An arginine on a strand of xanthine phosphoribosyltransferase stands out in a binding site otherwise built from helices and loops. This enzyme is the target, and the binder is a nanobody of 120 residues.

Target sequence: MHELDQRIRAEAVYLGDGIVKLDSFLNHRIDTLLMTQIGVELARLLIAAGASSVSTVLTAETSGIAPALTTAQALGVPMVFARKKRPATLAAECYQSSARSHTKGEIATLYVSTEFLSRDDRVVIVDDFLGTGETAEALLDLVEQSSATLCGIGYVIEKVYEHGRDHMRKIDAPIVSLARIDIDNEQVVLR

Starting nanobody: QVQLVESGGGLVQPGGSLRLSCAASGFRLRSNLTSWVRQAPGEGFEWVSSIFWNGIISDGDSAKGRFTTSRDDAKNTLYLQMSNLQPEDTGVYYCATNVRNENGRSEFSWGQGTQVTVSS

All structures and outcomes here are computed rather than measured, with each effect judged by comparing modelled interfaces. Numbering is sequential along each chain and follows no antibody scheme.

At the start, the binder's CDR2 lies against target helix residues Thr36, Gln37, Val40 and Gln73, while CDR3 reaches the target's Ser53, Val54, Leu75 and that arginine, Arg122. Every mutation is made in the binder, on the best design so far, called the parent sequence.

Asn103 in CDR3 has no lasting contact with the target. Would the Asn103Arg variant bind more weakly than the parent sequence, or more strongly?

Prediction: More weakly, most likely. The variant cannot be placed reliably on the target, and the contacts do not explain why.

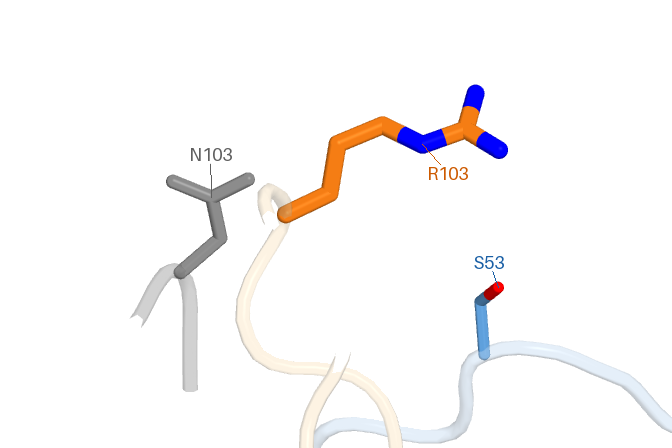
Asn103Arg is overlaid on the parent pose near target Ser53, with the old side chain gray, the new one orange and target residues blue. Here and below, any dashes link polar atoms that lie close in one sampled model; the discussion ignores those that don't recur across predictions.

Ser106 in CDR3 rests against target Val54 and Leu75, pairing backbone to backbone with the first and hydrogen bonding to the backbone of the second. How does Ser106Glu affect the thermodynamic favourability of binding?

Prediction: It goes down sharply, and no dependable pose emerges. A long, charged side chain probably fits badly so near the target's backbone and nonpolar side chains.

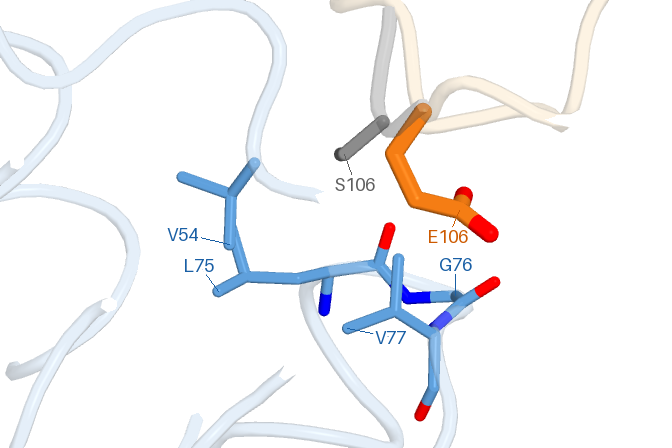
Ser106Glu is overlaid on the parent pose beside target Val54, Leu75, Gly76 and Val77.

Arg100 in CDR3 leans on target Pro78. True or false: the Arg100Tyr variant would outperform the parent sequence in binding the target?

Prediction: False, it would underperform. Its placement is uncertain, though a rigid ring may be a poor substitute for arginine's flexible chain.

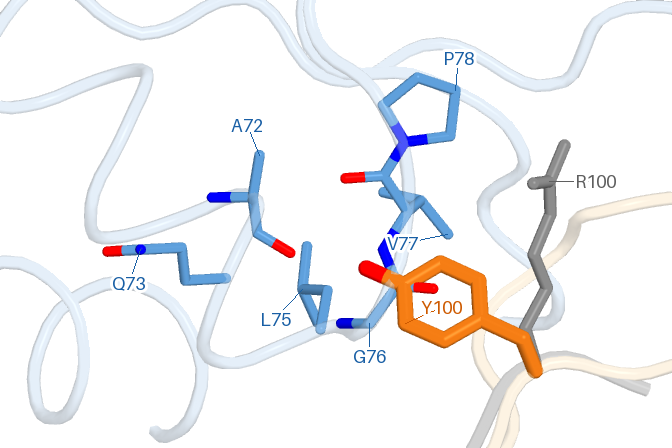
Arg100Tyr is overlaid on the parent pose near target Gln73, Leu75 and Pro78.

How is binding affected by Ser106Phe, which puts an aromatic ring in place of the serine touching target Val54 and Leu75?

Prediction: Negatively. No clear binding arrangement is found. Phenylalanine is uncharged, so bulk alone may be enough to disturb the backbone pairing.

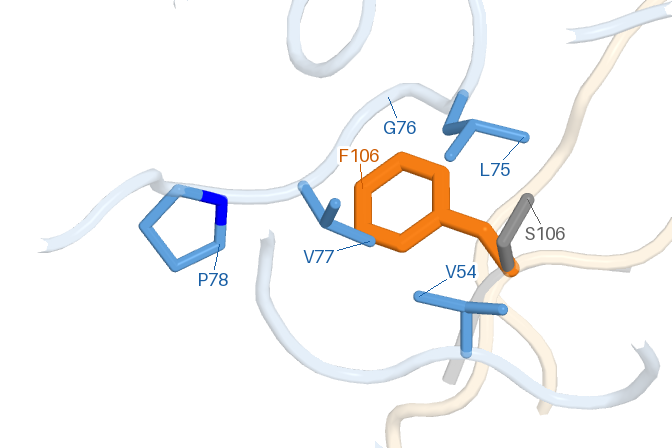
Ser106Phe is overlaid on the parent pose near target Val54, Leu75, Val77 and Pro78.

Ser106Thr keeps a hydroxyl and adds a methyl group beside target Val54 and Leu75. Does this variant outperform the parent sequence at binding?

Prediction: No, it underperforms, again without a trustworthy pose. Even a small branch appears to need more room than this position offers.

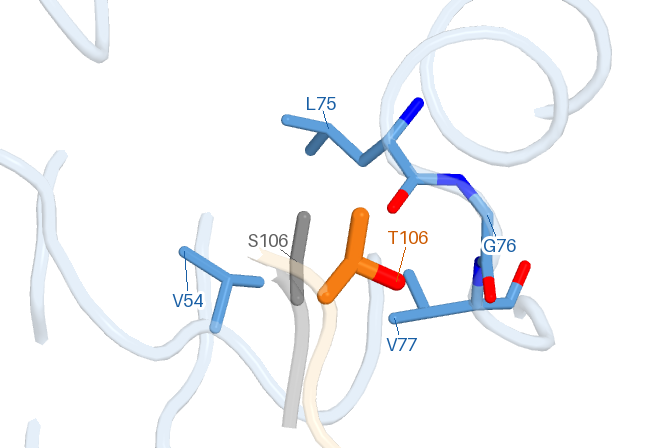
Ser106Thr is overlaid on the parent pose beside target Val54, Leu75, Gly76 and Val77.

Asn98 in CDR3 sits against target Leu75. Would Asn98Leu be a gain or a loss for binding?

Prediction: A gain, and the variant becomes the parent sequence. Leu98 still touches target Leu75, a nonpolar neighbour that probably suits leucine better than an amide. The pose also shifts: binder Phe52 reaches target Ala74, and binder Ile56 meets target Thr36 and Gln37. In exchange, binder Leu33 leaves target Val40, binder Trp53 leaves target Gln73, and binder Ser58 loses its hydrogen bond to target Gln37. The benefit may therefore be spread across the interface.

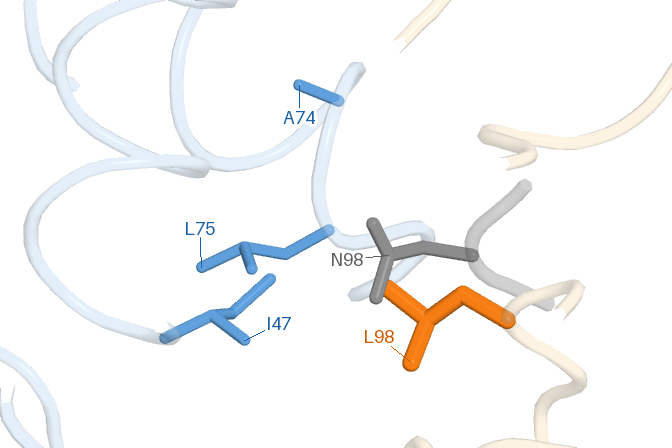
Asn98Leu is shown with target Ile47, Ala74 and Leu75.

In this parent sequence, Glu107 in CDR3 touches target Ser53 and hydrogen bonds to it. Would the Glu107Tyr variant bind more weakly or more strongly?

Prediction: Much more weakly, most likely. The variant has no convincing pose. A carboxylate readily accepts a hydrogen bond from serine, and a bulky phenol probably cannot reproduce that geometry.

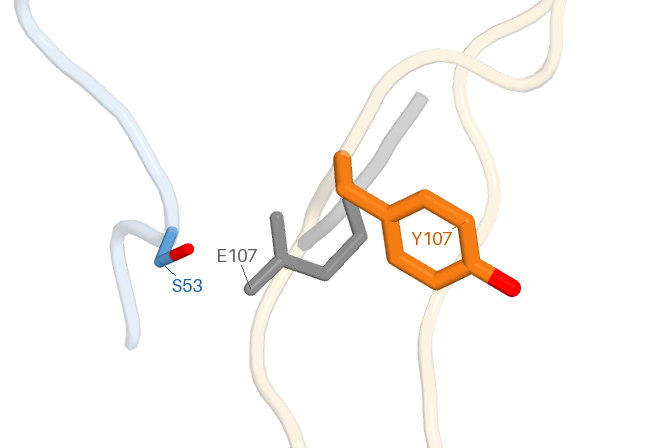
Glu107Tyr is shown with target Ser53.

Binder Leu98 contacts target Leu75, while binder Ser106 now hydrogen bonds to the backbones of target Ser53, Val54 and Leu75. How do Leu98Lys and Ser106Leu together affect the thermodynamic favourability of binding?

Prediction: It goes down steeply, leaving the pose unresolved. Lysine may bring charge into a nonpolar patch and leucine may crowd position 106, but their effects cannot be separated.

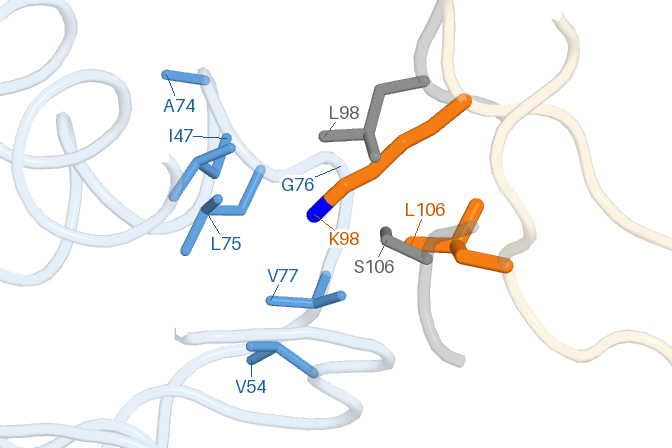
Leu98Lys and Ser106Leu are overlaid on the parent pose near target Ile47, Val54, Ala74 and Leu75.

Arg105 in CDR3 touches target Ser53, hydrogen bonds to the backbone of target Asp120, and lies against the like-charged target Arg122. True or false: the Arg105Glu variant would bind better than the parent sequence?

Prediction: False, it would underperform by a wide margin. Glu105 still touches target Ser53 and Arg122, but the bond to Asp120 disappears, and binder Arg100 leaves target Pro78. Glutamate's side chain cannot donate a hydrogen bond to a backbone carbonyl, which seems to outweigh any attraction to the arginine.

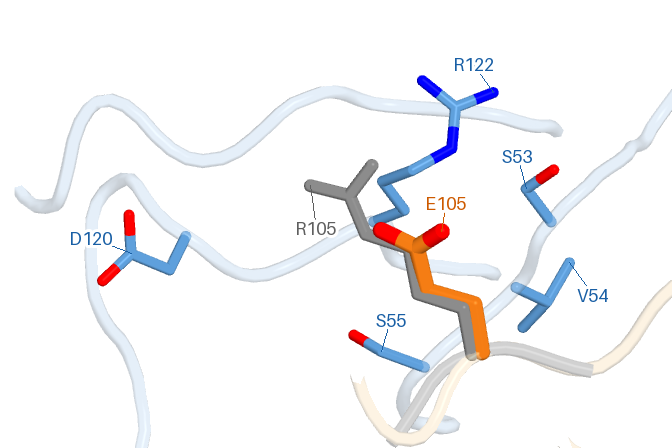
Arg105Glu is shown with target Ser53, Ser55, Asp120 and Arg122.

Phe108 in CDR3 lies against target Ile47. How is binding affected by Phe108Leu?

Prediction: Positively, and the mutation is carried forward. Leu108 only grazes target Ile47, but binder Leu98 now reaches that residue, while binder Arg100 loses contact with target Pro78. Removing the ring may let Leu98 settle more fully into the nonpolar patch.

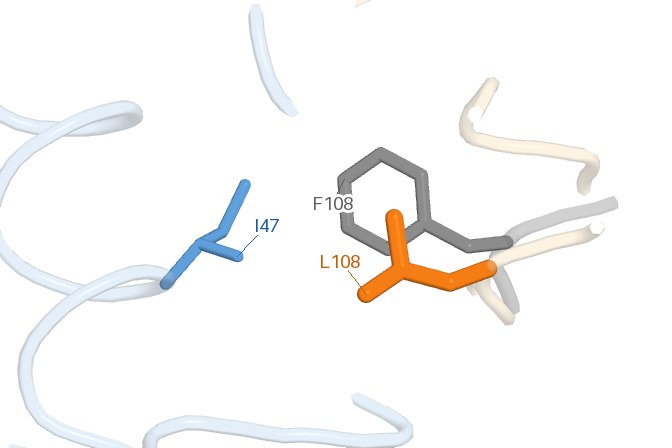
Phe108Leu is shown with target Ile47.

Ile56 in CDR2 covers target Thr36, Gln37 and Val40, and binder Ser106 bonds to the backbones of target Ser53, Val54 and Leu75. Does a variant with Ile56Val and Ser106Ala outperform the parent sequence at binding?

Prediction: No, they perform alike, and neither mutation is kept. Val56 reaches the same target residues. Ala106 retains the backbone pairing with target Ser53 and Val54 but loses the bond to Leu75. Both trims may be harmless, or their effects may cancel.

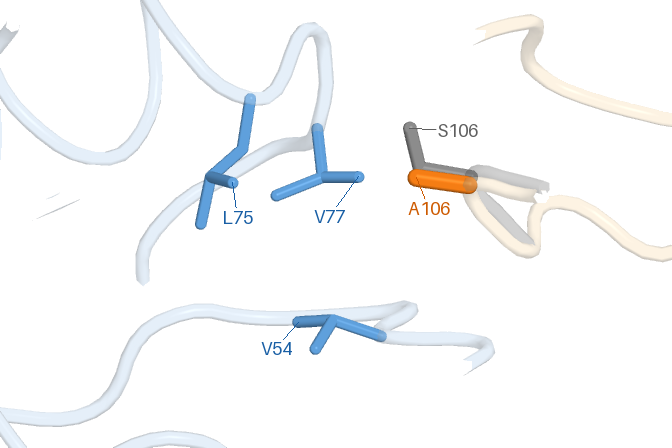
Ser106Ala, one mutation of the pair, is shown with target Val54, Leu75 and Val77.

Would Ser106Ala alone, removing the hydroxyl from the serine that bonds to target Leu75, be a gain or a loss for binding?

Prediction: Neither one, so serine stays. The bond to target Leu75 goes, while the pairing with target Ser53 and Val54 persists. Given the setbacks with glutamate, phenylalanine and threonine, small size appears to matter more here than the hydroxyl.

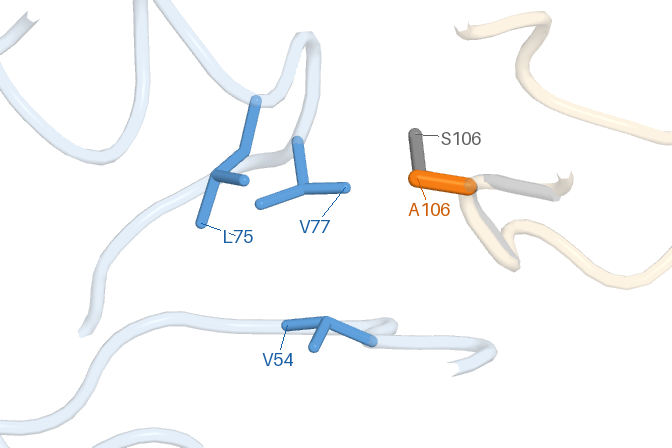
Ser106Ala is shown with target Val54, Leu75 and Val77.

Arg105Ser shortens the binder residue that touches target Ser53 and Arg122 and bonds to the Asp120 backbone. Would this variant bind more weakly than the parent sequence, or more strongly?

Prediction: More weakly, most likely. Ser105 touches target Ser53 and Ser55, and binder Phe52 picks up target Thr36. Serine is apparently too short to reach target Asp120 or Arg122, and removing the like charge does not compensate.

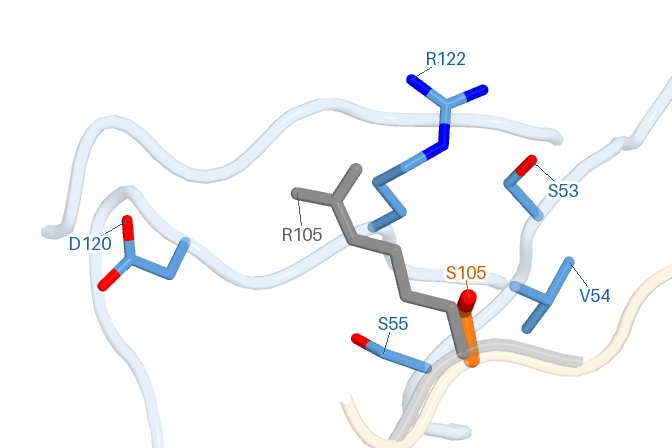
Arg105Ser is shown with target Ser53, Ser55, Asp120 and Arg122.

Ile56Val alone takes one carbon from the side chain covering target Thr36, Gln37 and Val40. How is the thermodynamic favourability of binding affected?

Prediction: It is essentially unaffected, and isoleucine stays. Valine keeps the same neighbours, suggesting that the extra carbon contributes little.

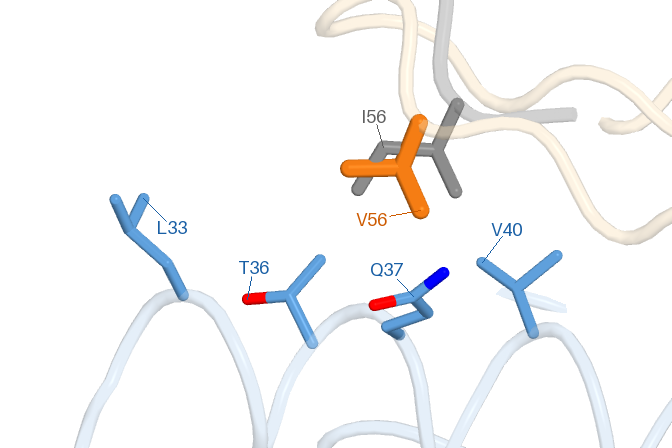
Ile56Val is shown with target Leu33, Thr36, Gln37 and Val40.

Arg105Lys keeps a long, positive side chain where arginine meets target Ser53, Asp120 and Arg122. True or false: this variant would outperform the parent sequence in binding the target?

Prediction: False, the two would tie, so the parent sequence stands. Lys105 touches target Ser53, Ser55 and Arg122 and bonds to the Asp120 backbone, while binder Arg100 regains target Pro78. Reach and a hydrogen bond donor seem to be the useful features that lysine shares with arginine.

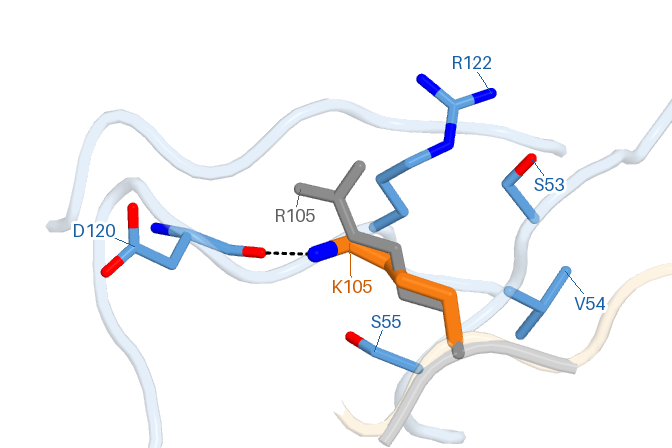
Arg105Lys is shown with target Ser53, Ser55, Asp120 and Arg122.

Glu107 in CDR3 sits against target Ser53 and shares a hydrogen bond with it. How is binding affected by Glu107Gly?

Prediction: Very negatively, so glutamate stays. Gly107 makes no lasting contact with the target, and CDR2 changes too: binder Ser50 leaves target Arg44, and binder Ile56 leaves target Val40. Since tyrosine also fares badly here, glutamate's bond to target Ser53 probably helps anchor the loop, and glycine's flexibility may add to the cost.

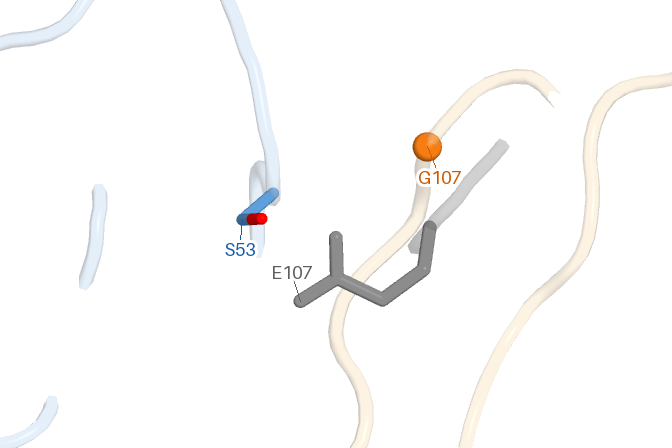
Glu107Gly is shown with target Ser53.

Phe52 in CDR2 rests on target Val40, Gln73 and Ala74, while binder Arg105 engages target Ser53, Asp120 and Arg122. Does a variant with Phe52Ala and Arg105Tyr outperform the parent sequence at binding?

Prediction: Yes, it outperforms, and both mutations enter the parent sequence. Ala52 touches only target Val40, and binder Trp53 returns to target Gln73. Tyr105 lies against target Ser53, Ser55 and Arg122 and keeps the bond to the Asp120 backbone. Tyrosine may supply a donor without charge repulsion, and alanine may make room for the tryptophan, but the mutations arrive together, so neither can take the credit.

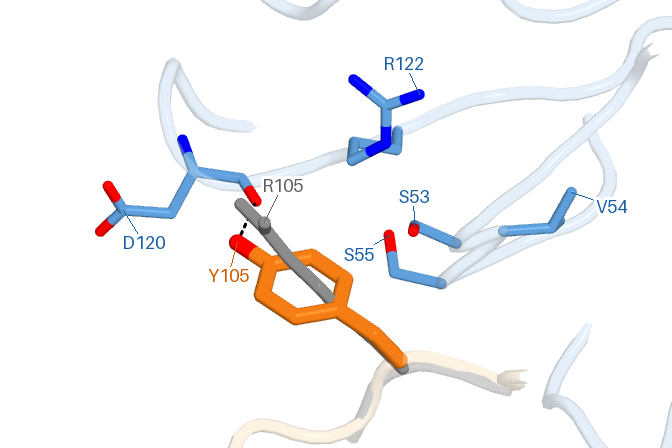
Arg105Tyr, one mutation of the pair, is shown with target Ser53, Ser55, Asp120 and Arg122.

Trp53 in CDR2 now leans on target Gln73. Would Trp53His be a gain or a loss for binding?

Prediction: A loss, and tryptophan stays. His53 has no consistent contact with the target, probably because its smaller ring cannot span the distance to target Gln73.

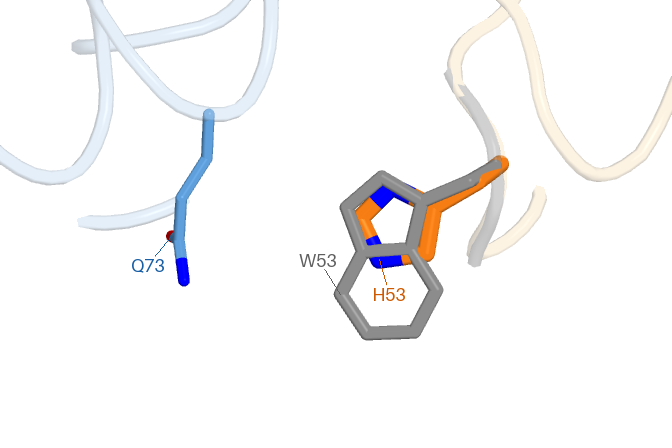
Trp53His is shown with target Gln73.

The best design overall carries Phe52Ala, Asn98Leu, Arg105Tyr and Phe108Leu. It is predicted to bind far better than the starting nanobody, and its interface is modelled with confidence.

Final nanobody: QVQLVESGGGLVQPGGSLRLSCAASGFRLRSNLTSWVRQAPGEGFEWVSSIAWNGIISDGDSAKGRFTTSRDDAKNTLYLQMSNLQPEDTGVYYCATLVRNENGYSELSWGQGTQVTVSS

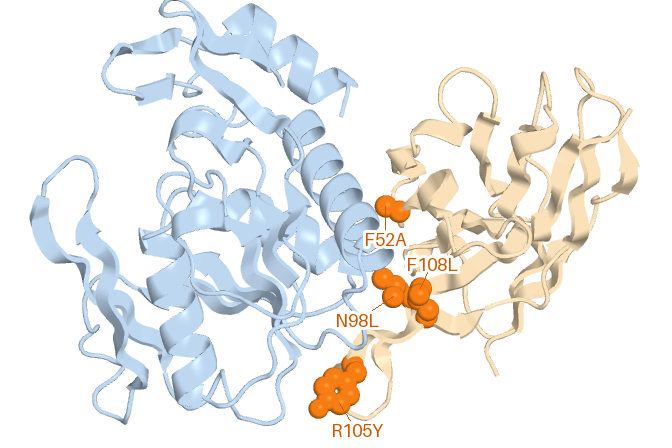
The final complex is shown with the target pale blue, the binder pale orange and the side chains that differ from the start as orange spheres.

For this target, the predictions favour a CDR3 anchored through binder positions 105 to 107. Position 105 suits a long hydrogen bond donor, such as tyrosine, arginine or lysine, that lies along target Arg122 and reaches the Asp120 backbone. Position 106 does best as a small serine or alanine, pairing its backbone with target Ser53 and Val54, and position 107 as a glutamate bonded to target Ser53. The nonpolar patch at target Ile47 and Leu75 favours leucine at binder position 98, with leucine rather than phenylalanine at 108.

On the target's helices, the models favour tryptophan at binder position 53 against Gln73, and isoleucine or valine at binder position 56 over Thr36, Gln37 and Val40. Binder Ala52 is supported only in company with Tyr105. Binder Trp47, Ser50, Ser58 and Asp59 surround target Arg44, though no variant tests them. The changes the predictions discourage are anything larger than serine at 106, glutamate or serine at 105, tyrosine or glycine at 107, histidine at 53 and, for less clear reasons, tyrosine at 100 or arginine at 103.